A methionine sits on a helix beside the edge of a β-sheet in dynein light chain from Bdelloidea, its flexible, oily side chain within reach of any strand that docks there. Two lysines follow it along the helix, while the sheet offers backbone hydrogen bonds and a largely nonpolar face. Nothing here has been assayed: all structures and effects on binding are computed predictions.

The target: MESGIMFQDTMSKWNIVTQLSGITDTMRTNILSTLRTSIETHGSSKAMEVCKNTKTWLDETYGEYWCVIVGAAGESSSYCSYFDNMFLAVEESGLKWRITVFKQAIA

The starting design, a 69-residue minibinder: MSESDGSFIEISASLPDATIEAYKDEDGLEIFFKKDGEEREFRSLEEFLAALKKDSPEAIFLVLFLLSQ

The binder's first strand extends the target's sheet, with binder residues 8, 10, 12 and 14 pairing backbone to backbone with target Ala72, Val70, Val68 and Trp66. Its second strand leans on that methionine, Met48, and its second helix covers target Cys67, Ile69 and Phe102. Every edit is to the binder, and each variant is compared with the working design, the best so far.

Problem: Suppose we introduce Glu10Tyr/Ile11Thr/Phe65His. What happens to binding?

Solution: Predicted binding decreases. Binder Glu10 was hydrogen-bonded to the backbone of target Met48, Ile11 rested on target Ile69, and Phe65 lay against target Tyr79, Cys80, Phe83 and Phe102. The variant cannot be placed reliably, so its contacts are unknown. Losing a carboxylate and making two nonpolar contacts more polar could each contribute.

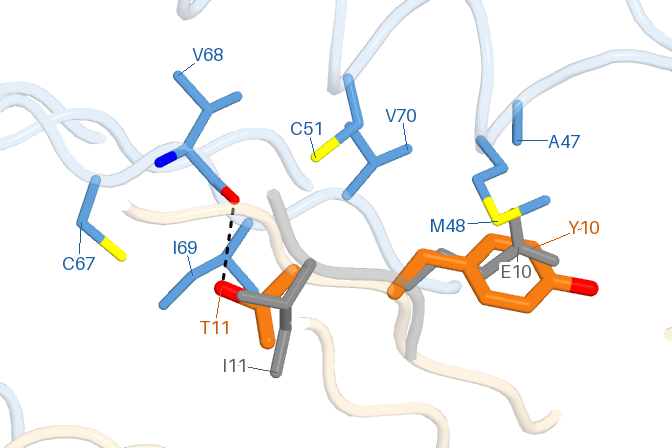
Glu10Tyr and Ile11Thr near target Met48, Ile69 and Val70, with old side chains in gray, new ones in orange and target residues in blue. These views use one predicted model apiece and draw its polar contacts as dashes; the text follows the consensus of the predictions, so the two can differ.

Problem: Does the binder bind the target better with Pro16Met/Tyr23Phe/Gln69His?

Solution: No, it is predicted to bind worse. Binder Pro16 touched target Tyr65 and Ile106, Tyr23 covered target Met48, and Gln69 hydrogen-bonded to target Ser78. Again no trustworthy pose emerges. Removing proline may loosen the loop after the first strand, but the three effects cannot be separated.

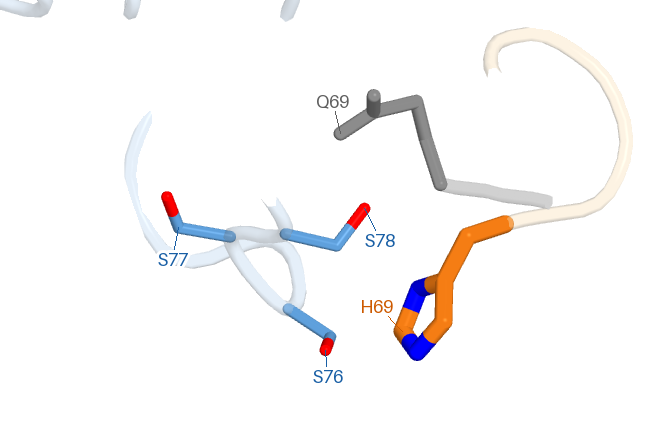
Gln69His near target Ser76, Ser77 and Ser78, with the variant laid onto the earlier pose.

Problem: How does predicted affinity change with Glu10Val/Ser14Arg/Leu15Arg?

Solution: It falls sharply, and the binder's position becomes uncertain. Valine cannot reproduce binder Glu10's side-chain hydrogen bond. Binder Ser14 was bonded to target Lys55 and Asp59, while Leu15 only grazed target Tyr65 and Gln104. Two long, positive arginines near a lysine plausibly bring crowding and repulsion.

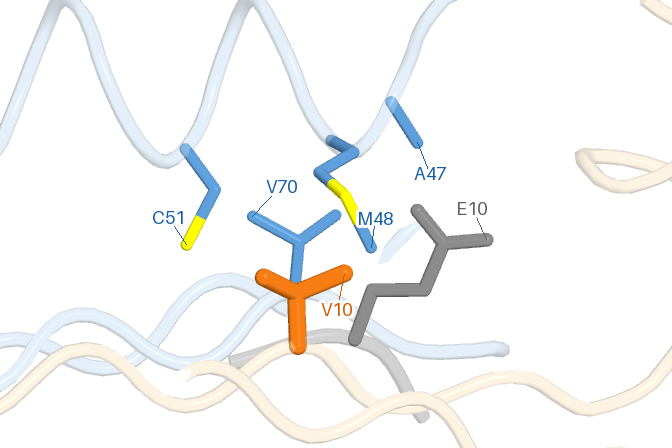
Glu10Val beside target Ala47, Met48, Cys51 and Val70.

Problem: What happens to binding if we introduce Phe8Trp/Ile9Leu/Ser12Tyr?

Solution: Predicted binding increases, and this becomes the working design. Binder Trp8 keeps phenylalanine's contacts with target Val70, Gly71, Ala72 and Trp97, and also reaches Ala47. Binder Tyr12 adds target Met48 to the Cys51, Lys52 and Lys55 that serine touched, while Leu9, like isoleucine, only brushes the sheet. The larger rings probably fill space between the target's sheet and helix while preserving strand pairing, though no edit can be credited alone.

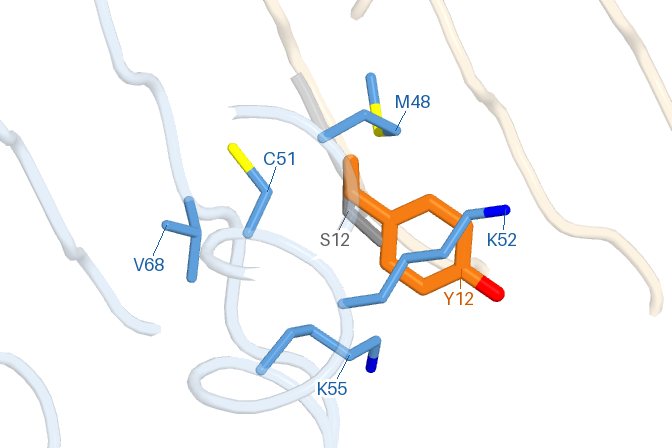
Ser12Tyr among target Met48, Cys51, Lys52, Lys55 and Val68.

Problem: Is binding any better with Leu9Glu/Glu10Asp?

Solution: No, it is predicted to be much worse, and the binder adopts a different pose. Binder position 9 loses its light touch on target Ile69, Val70 and Gly71. Binder Asp10 merely skims the sheet, without Glu10's hydrogen bonds to target Met48 and Val70. A new charge beside a nonpolar surface, together with a shorter acid, may unsettle the paired strand.

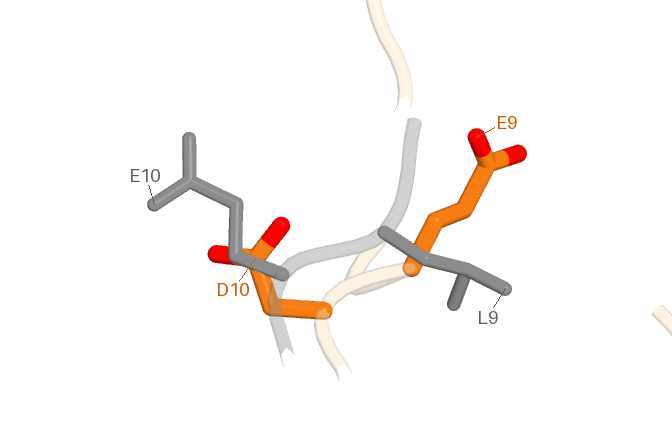
Glu10Asp and Leu9Glu, with the old binder laid onto the new pose and no target residue close enough to draw.

Problem: Describe the change in predicted affinity from Met1Thr/Glu10Asp/Ala13Ile.

Solution: Predicted affinity drops steeply. This time binder Asp10 keeps both hydrogen bonds and packs against target Ala47 and Met48, so aspartate can reach. Thr1 gives up a faint contact with target Ser45, and Ile13 touches target Cys67 as alanine did. Nearby, binder Tyr12 loses target Cys51, Ser14 loses its backbone bond to target Gln104, and Leu62 leaves Cys67. That pattern suggests crowding around position 13.

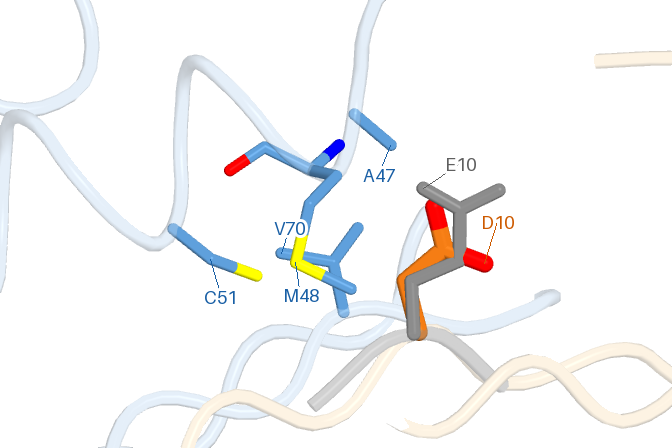
Glu10Asp beside target Ala47, Met48, Cys51 and Val70.

Problem: Suppose we make Leu9Val/Phe65Leu. What happens to binding?

Solution: Predicted binding stays about where it was, and the working design is unchanged. Binder Val9 settles against target Gly71. At binder position 65, leucine keeps target Phe102 and trades Cys80 and Tyr82 for Ile69 and Tyr79, while binder Leu66 loses its packing on Ile69 and Phe102. The nonpolar contacts seem to be reshuffled with no net gain.

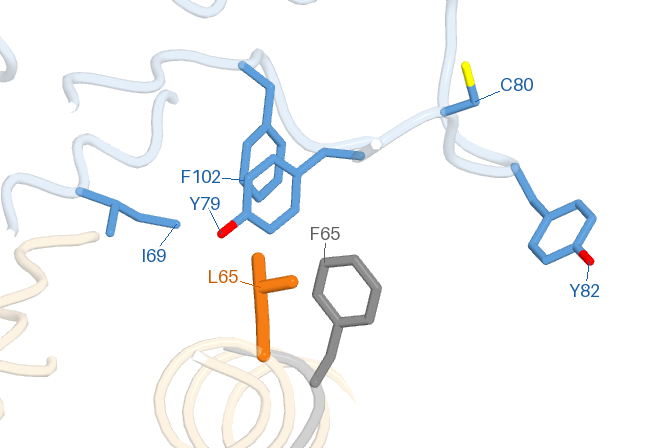
Phe65Leu among target Ile69, Tyr79, Cys80, Tyr82 and Phe102.

Problem: Does the binder bind better with Ala13Ile/Phe65Val?

Solution: No, the prediction is for weaker binding. Binder Val65 retains only target Cys80 of phenylalanine's three partners. Ile13 gains nothing beyond target Cys67, and binder Ser14 again loses its backbone bond to target Gln104. That repeated loss hints that a branched side chain at 13 displaces the end of the strand.

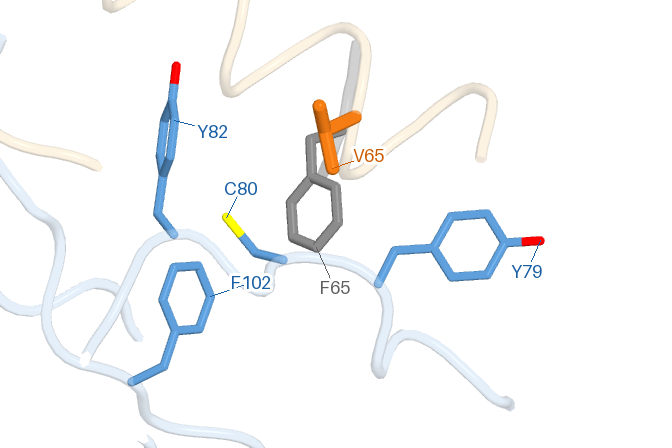
Phe65Val near target Tyr79, Cys80, Tyr82 and Phe102.

Problem: What change in predicted affinity follows Ser14Lys/Glu21Lys/Ala22Met?

Solution: It falls a long way, leaving no dependable pose. Binder Ser14 was hydrogen-bonded to target Lys55, Glu21 formed a salt bridge with target Lys52, and Ala22 hardly met target Met48. Replacing the partners of both lysines with more lysines probably turns attraction into repulsion.

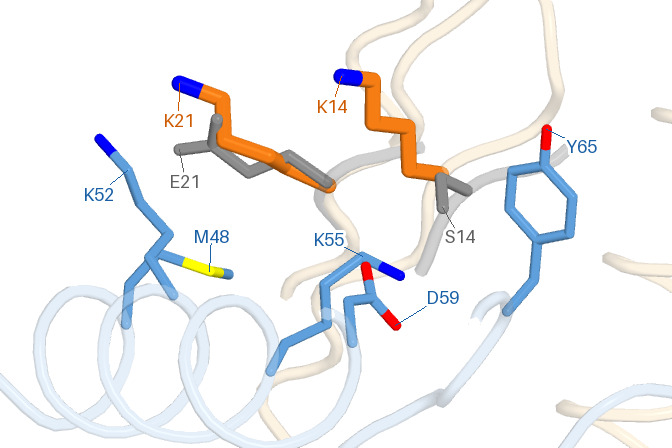
Ser14Lys and Glu21Lys near target Met48, Lys52, Lys55, Asp59 and Tyr65.

Problem: If we introduce Tyr12Phe/Tyr23Gly, what happens to binding?

Solution: Binding is predicted to decrease. Binder Phe12 keeps all of tyrosine's listed partners, but Gly23 no longer covers target Met48, and binder Glu10 loses its bond to that residue's backbone. Glycine is the likelier cause, since it removes a ring and tends to destabilize strands, although the missing hydroxyl at 12 could also matter.

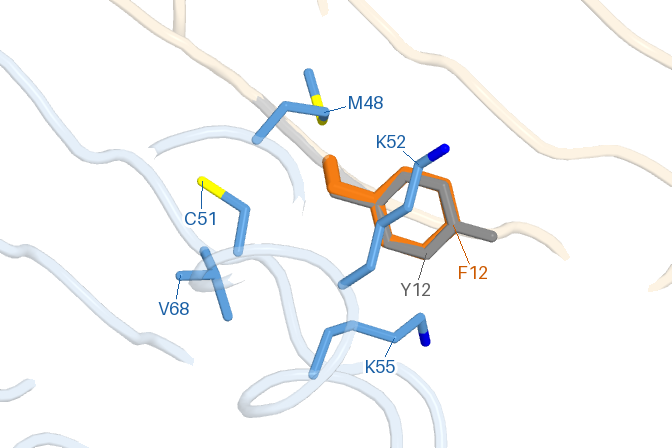
Tyr12Phe among target Met48, Cys51, Lys52, Lys55 and Val68.

Problem: Does Leu62Trp/Phe65Asp make the binder bind better?

Solution: Yes, it is predicted to bind better, and both edits join the working design. Binder Trp62 keeps leucine's contact with target Gln104 but loses Cys67. Asp65 touches target Tyr79 in place of Cys80, Tyr82 and Phe102, and binder Leu66 also stops packing on Phe102. These thinner contacts do not explain the gain, but they suggest that an aromatic at 65 is dispensable, at least alongside Trp62.

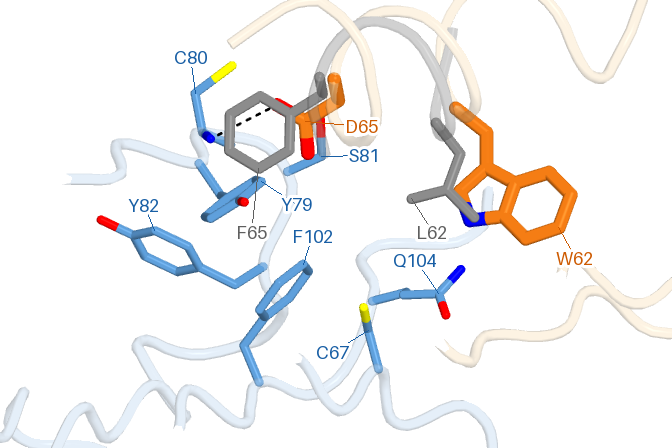
Leu62Trp and Phe65Asp near target Cys67, Tyr79, Cys80, Tyr82, Phe102 and Gln104.

Problem: Describe what Ala13Ile/Tyr23Arg does to predicted affinity.

Solution: Predicted affinity falls heavily. Binder Arg23 still lies against target Met48, but brings positive charge toward the lysine-bearing helix. Ile13 only grazes target Cys67, where alanine packed, and binder Tyr12 loses target Cys51. All three variants containing Ile13 have lost a neighboring strand contact, which suggests a poor fit, although the edit never appears alone.

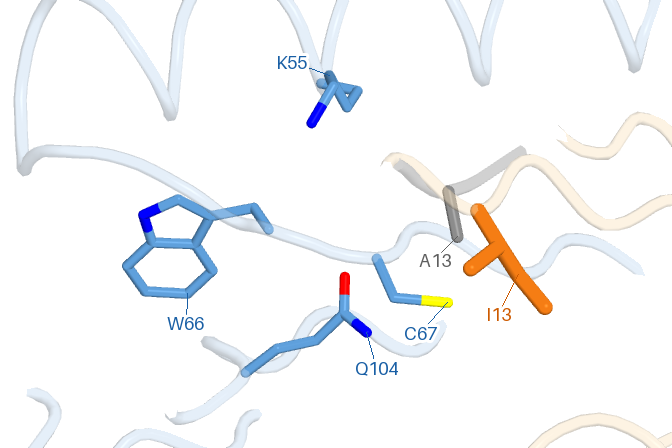
Ala13Ile near target Lys55, Trp66, Cys67 and Gln104.

Problem: Say we introduce Ser44Asn/Ala59Leu. What happens to binding?

Solution: Predicted binding increases, so the working design takes both edits. Neither position touches the target steadily before or after, and binder Trp62 and Asp65 lose their packing on target Gln104 and Tyr79. The edits may steady the binder's fold or shift its second helix, but the contacts leave the improvement unexplained.

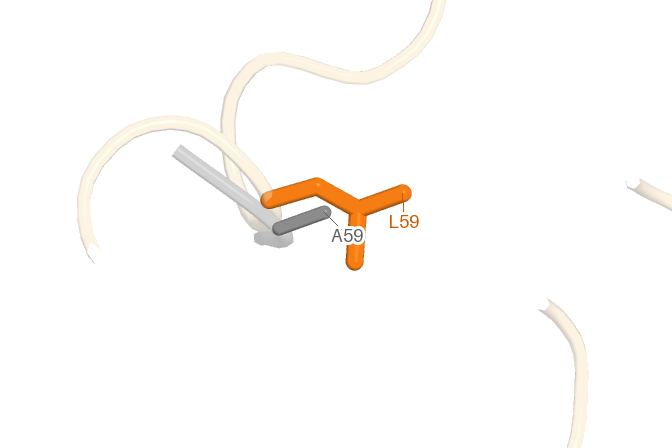
Ala59Leu, with no target residue close enough to draw.

Problem: Does the binder do better with Ser7Gln/Glu58Thr?

Solution: No, predicted binding is far worse. Binder Gln7 keeps serine's hydrogen bond to target Glu75, and position 58 stays clear of the target. Binder Pro16 replaces Leu15 on target Ile106, and Trp62 gains target Cys67 and Phe102. Nothing in these shifts accounts for so large a loss.

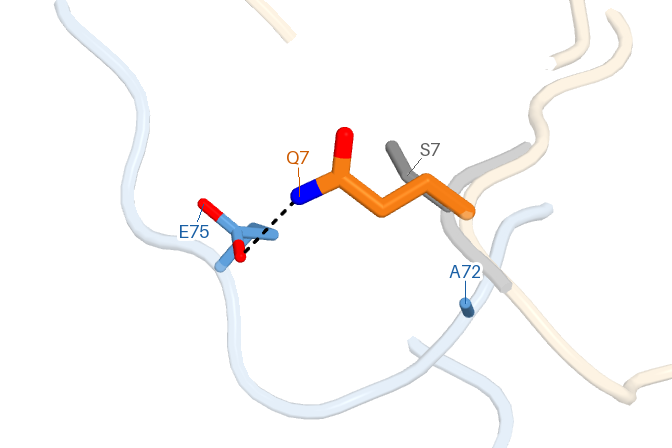
Ser7Gln beside target Ala72 and Glu75.

Problem: How does predicted affinity respond to Ser7Gln/Asp55Pro?

Solution: It falls. Binder Gln7 now rests against target Glu75 without a hydrogen bond, and target Ile106 again passes from binder Leu15 to Pro16. Binder position 55 makes no steady target contact, but proline may disturb the first helix there. Both Gln7 variants fare badly, one with the bond intact, so its loss cannot be the whole story.

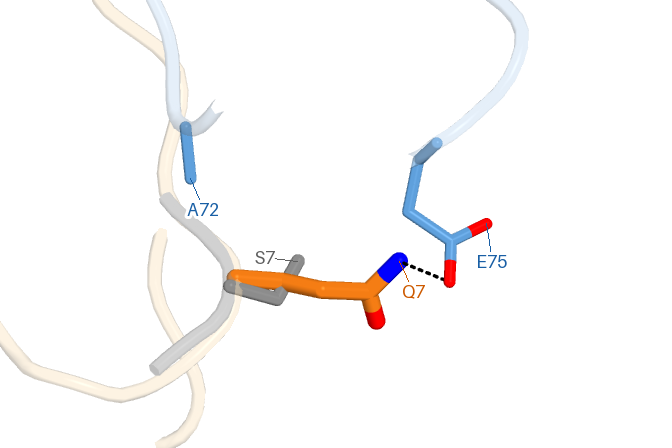
Ser7Gln near target Ala72 and Glu75.

Problem: What happens to binding once we introduce Glu58Thr/Leu66Tyr?

Solution: Predicted binding decreases. Binder Tyr66 packs against target Ile69, where leucine only skimmed the sheet, and Thr58 brushes target Ala107. Binder Trp62 gains target Cys67 and Phe102, but Ser7 loses its bond to target Glu75 and Leu15 leaves target Ile106. Extra packing by the helix may come at the expense of both ends of the first strand.

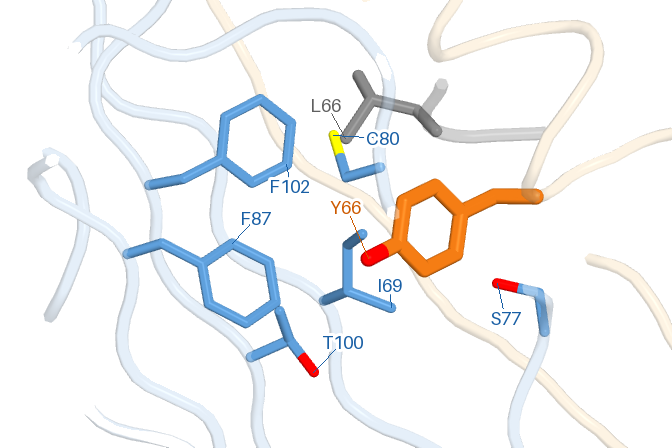
Leu66Tyr near target Ile69, Cys80 and Phe102, with the old binder laid onto the new pose.

Problem: Does the binder bind the target better with Tyr23Lys/Ser56Phe/Phe61Arg?

Solution: No, it is expected to bind much worse. Binder Lys23 still touches target Met48, positions 56 and 61 remain off the interface, and Leu9 gains target Ile69. The contacts reveal little. Lysine may be a poor substitute for the ring near a positive helix, or exchanging Phe61 for a charged residue may weaken the binder's fold.

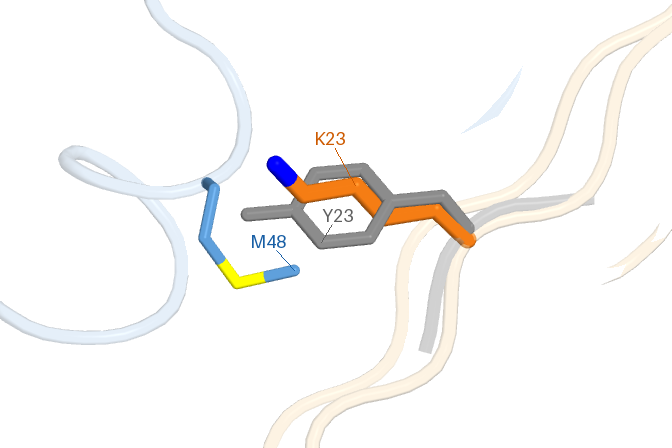
Tyr23Lys beside target Met48.

The best design overall carries Phe8Trp/Ile9Leu/Ser12Tyr/Ser44Asn/Ala59Leu/Leu62Trp/Phe65Asp. It is predicted to bind far better than the start, with a confidently modelled interface.

Its sequence: MSESDGSWLEIYASLPDATIEAYKDEDGLEIFFKKDGEEREFRNLEEFLAALKKDSPELIFWVLDLLSQ

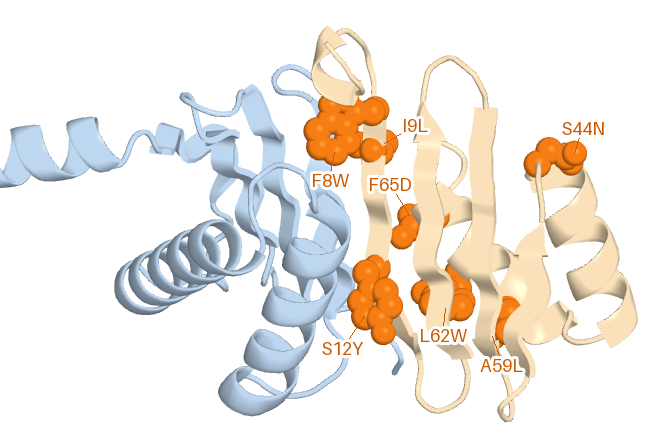
The final complex, with the target in pale blue, the binder in pale orange and side chains that differ from the start as orange spheres.

For this target, the predictions favor a strand paired along the sheet edge, with large aromatics at binder positions 8 and 12. Trp8 spans target Ala47, Val70 and Trp97, and Tyr12 covers Met48, Cys51 and the two lysines. Between them, binder Glu10 bonds to the backbone of Met48. Nonpolar residues suit binder positions 9 and 11, a small alanine suits 13 against target Cys67, and Ser7 and Leu15 hold the strand's ends at target Glu75 and Ile106.

Facing the target's helix, the predictions favor binder Tyr23 over Met48, an acid at 21 for Lys52 and a small polar residue at 14 for Lys55. The binder's second helix is more accommodating: in the final model, Trp62 hydrogen-bonds to target Gln104 and Asp65 to the backbone of target Cys80.

Most of these preferences are inferred from grouped edits. With that caution, the predictions argue against positive charge at binder positions 14, 21 and 23, isoleucine at 13, glutamine at 7, and replacing Glu10 or Tyr23.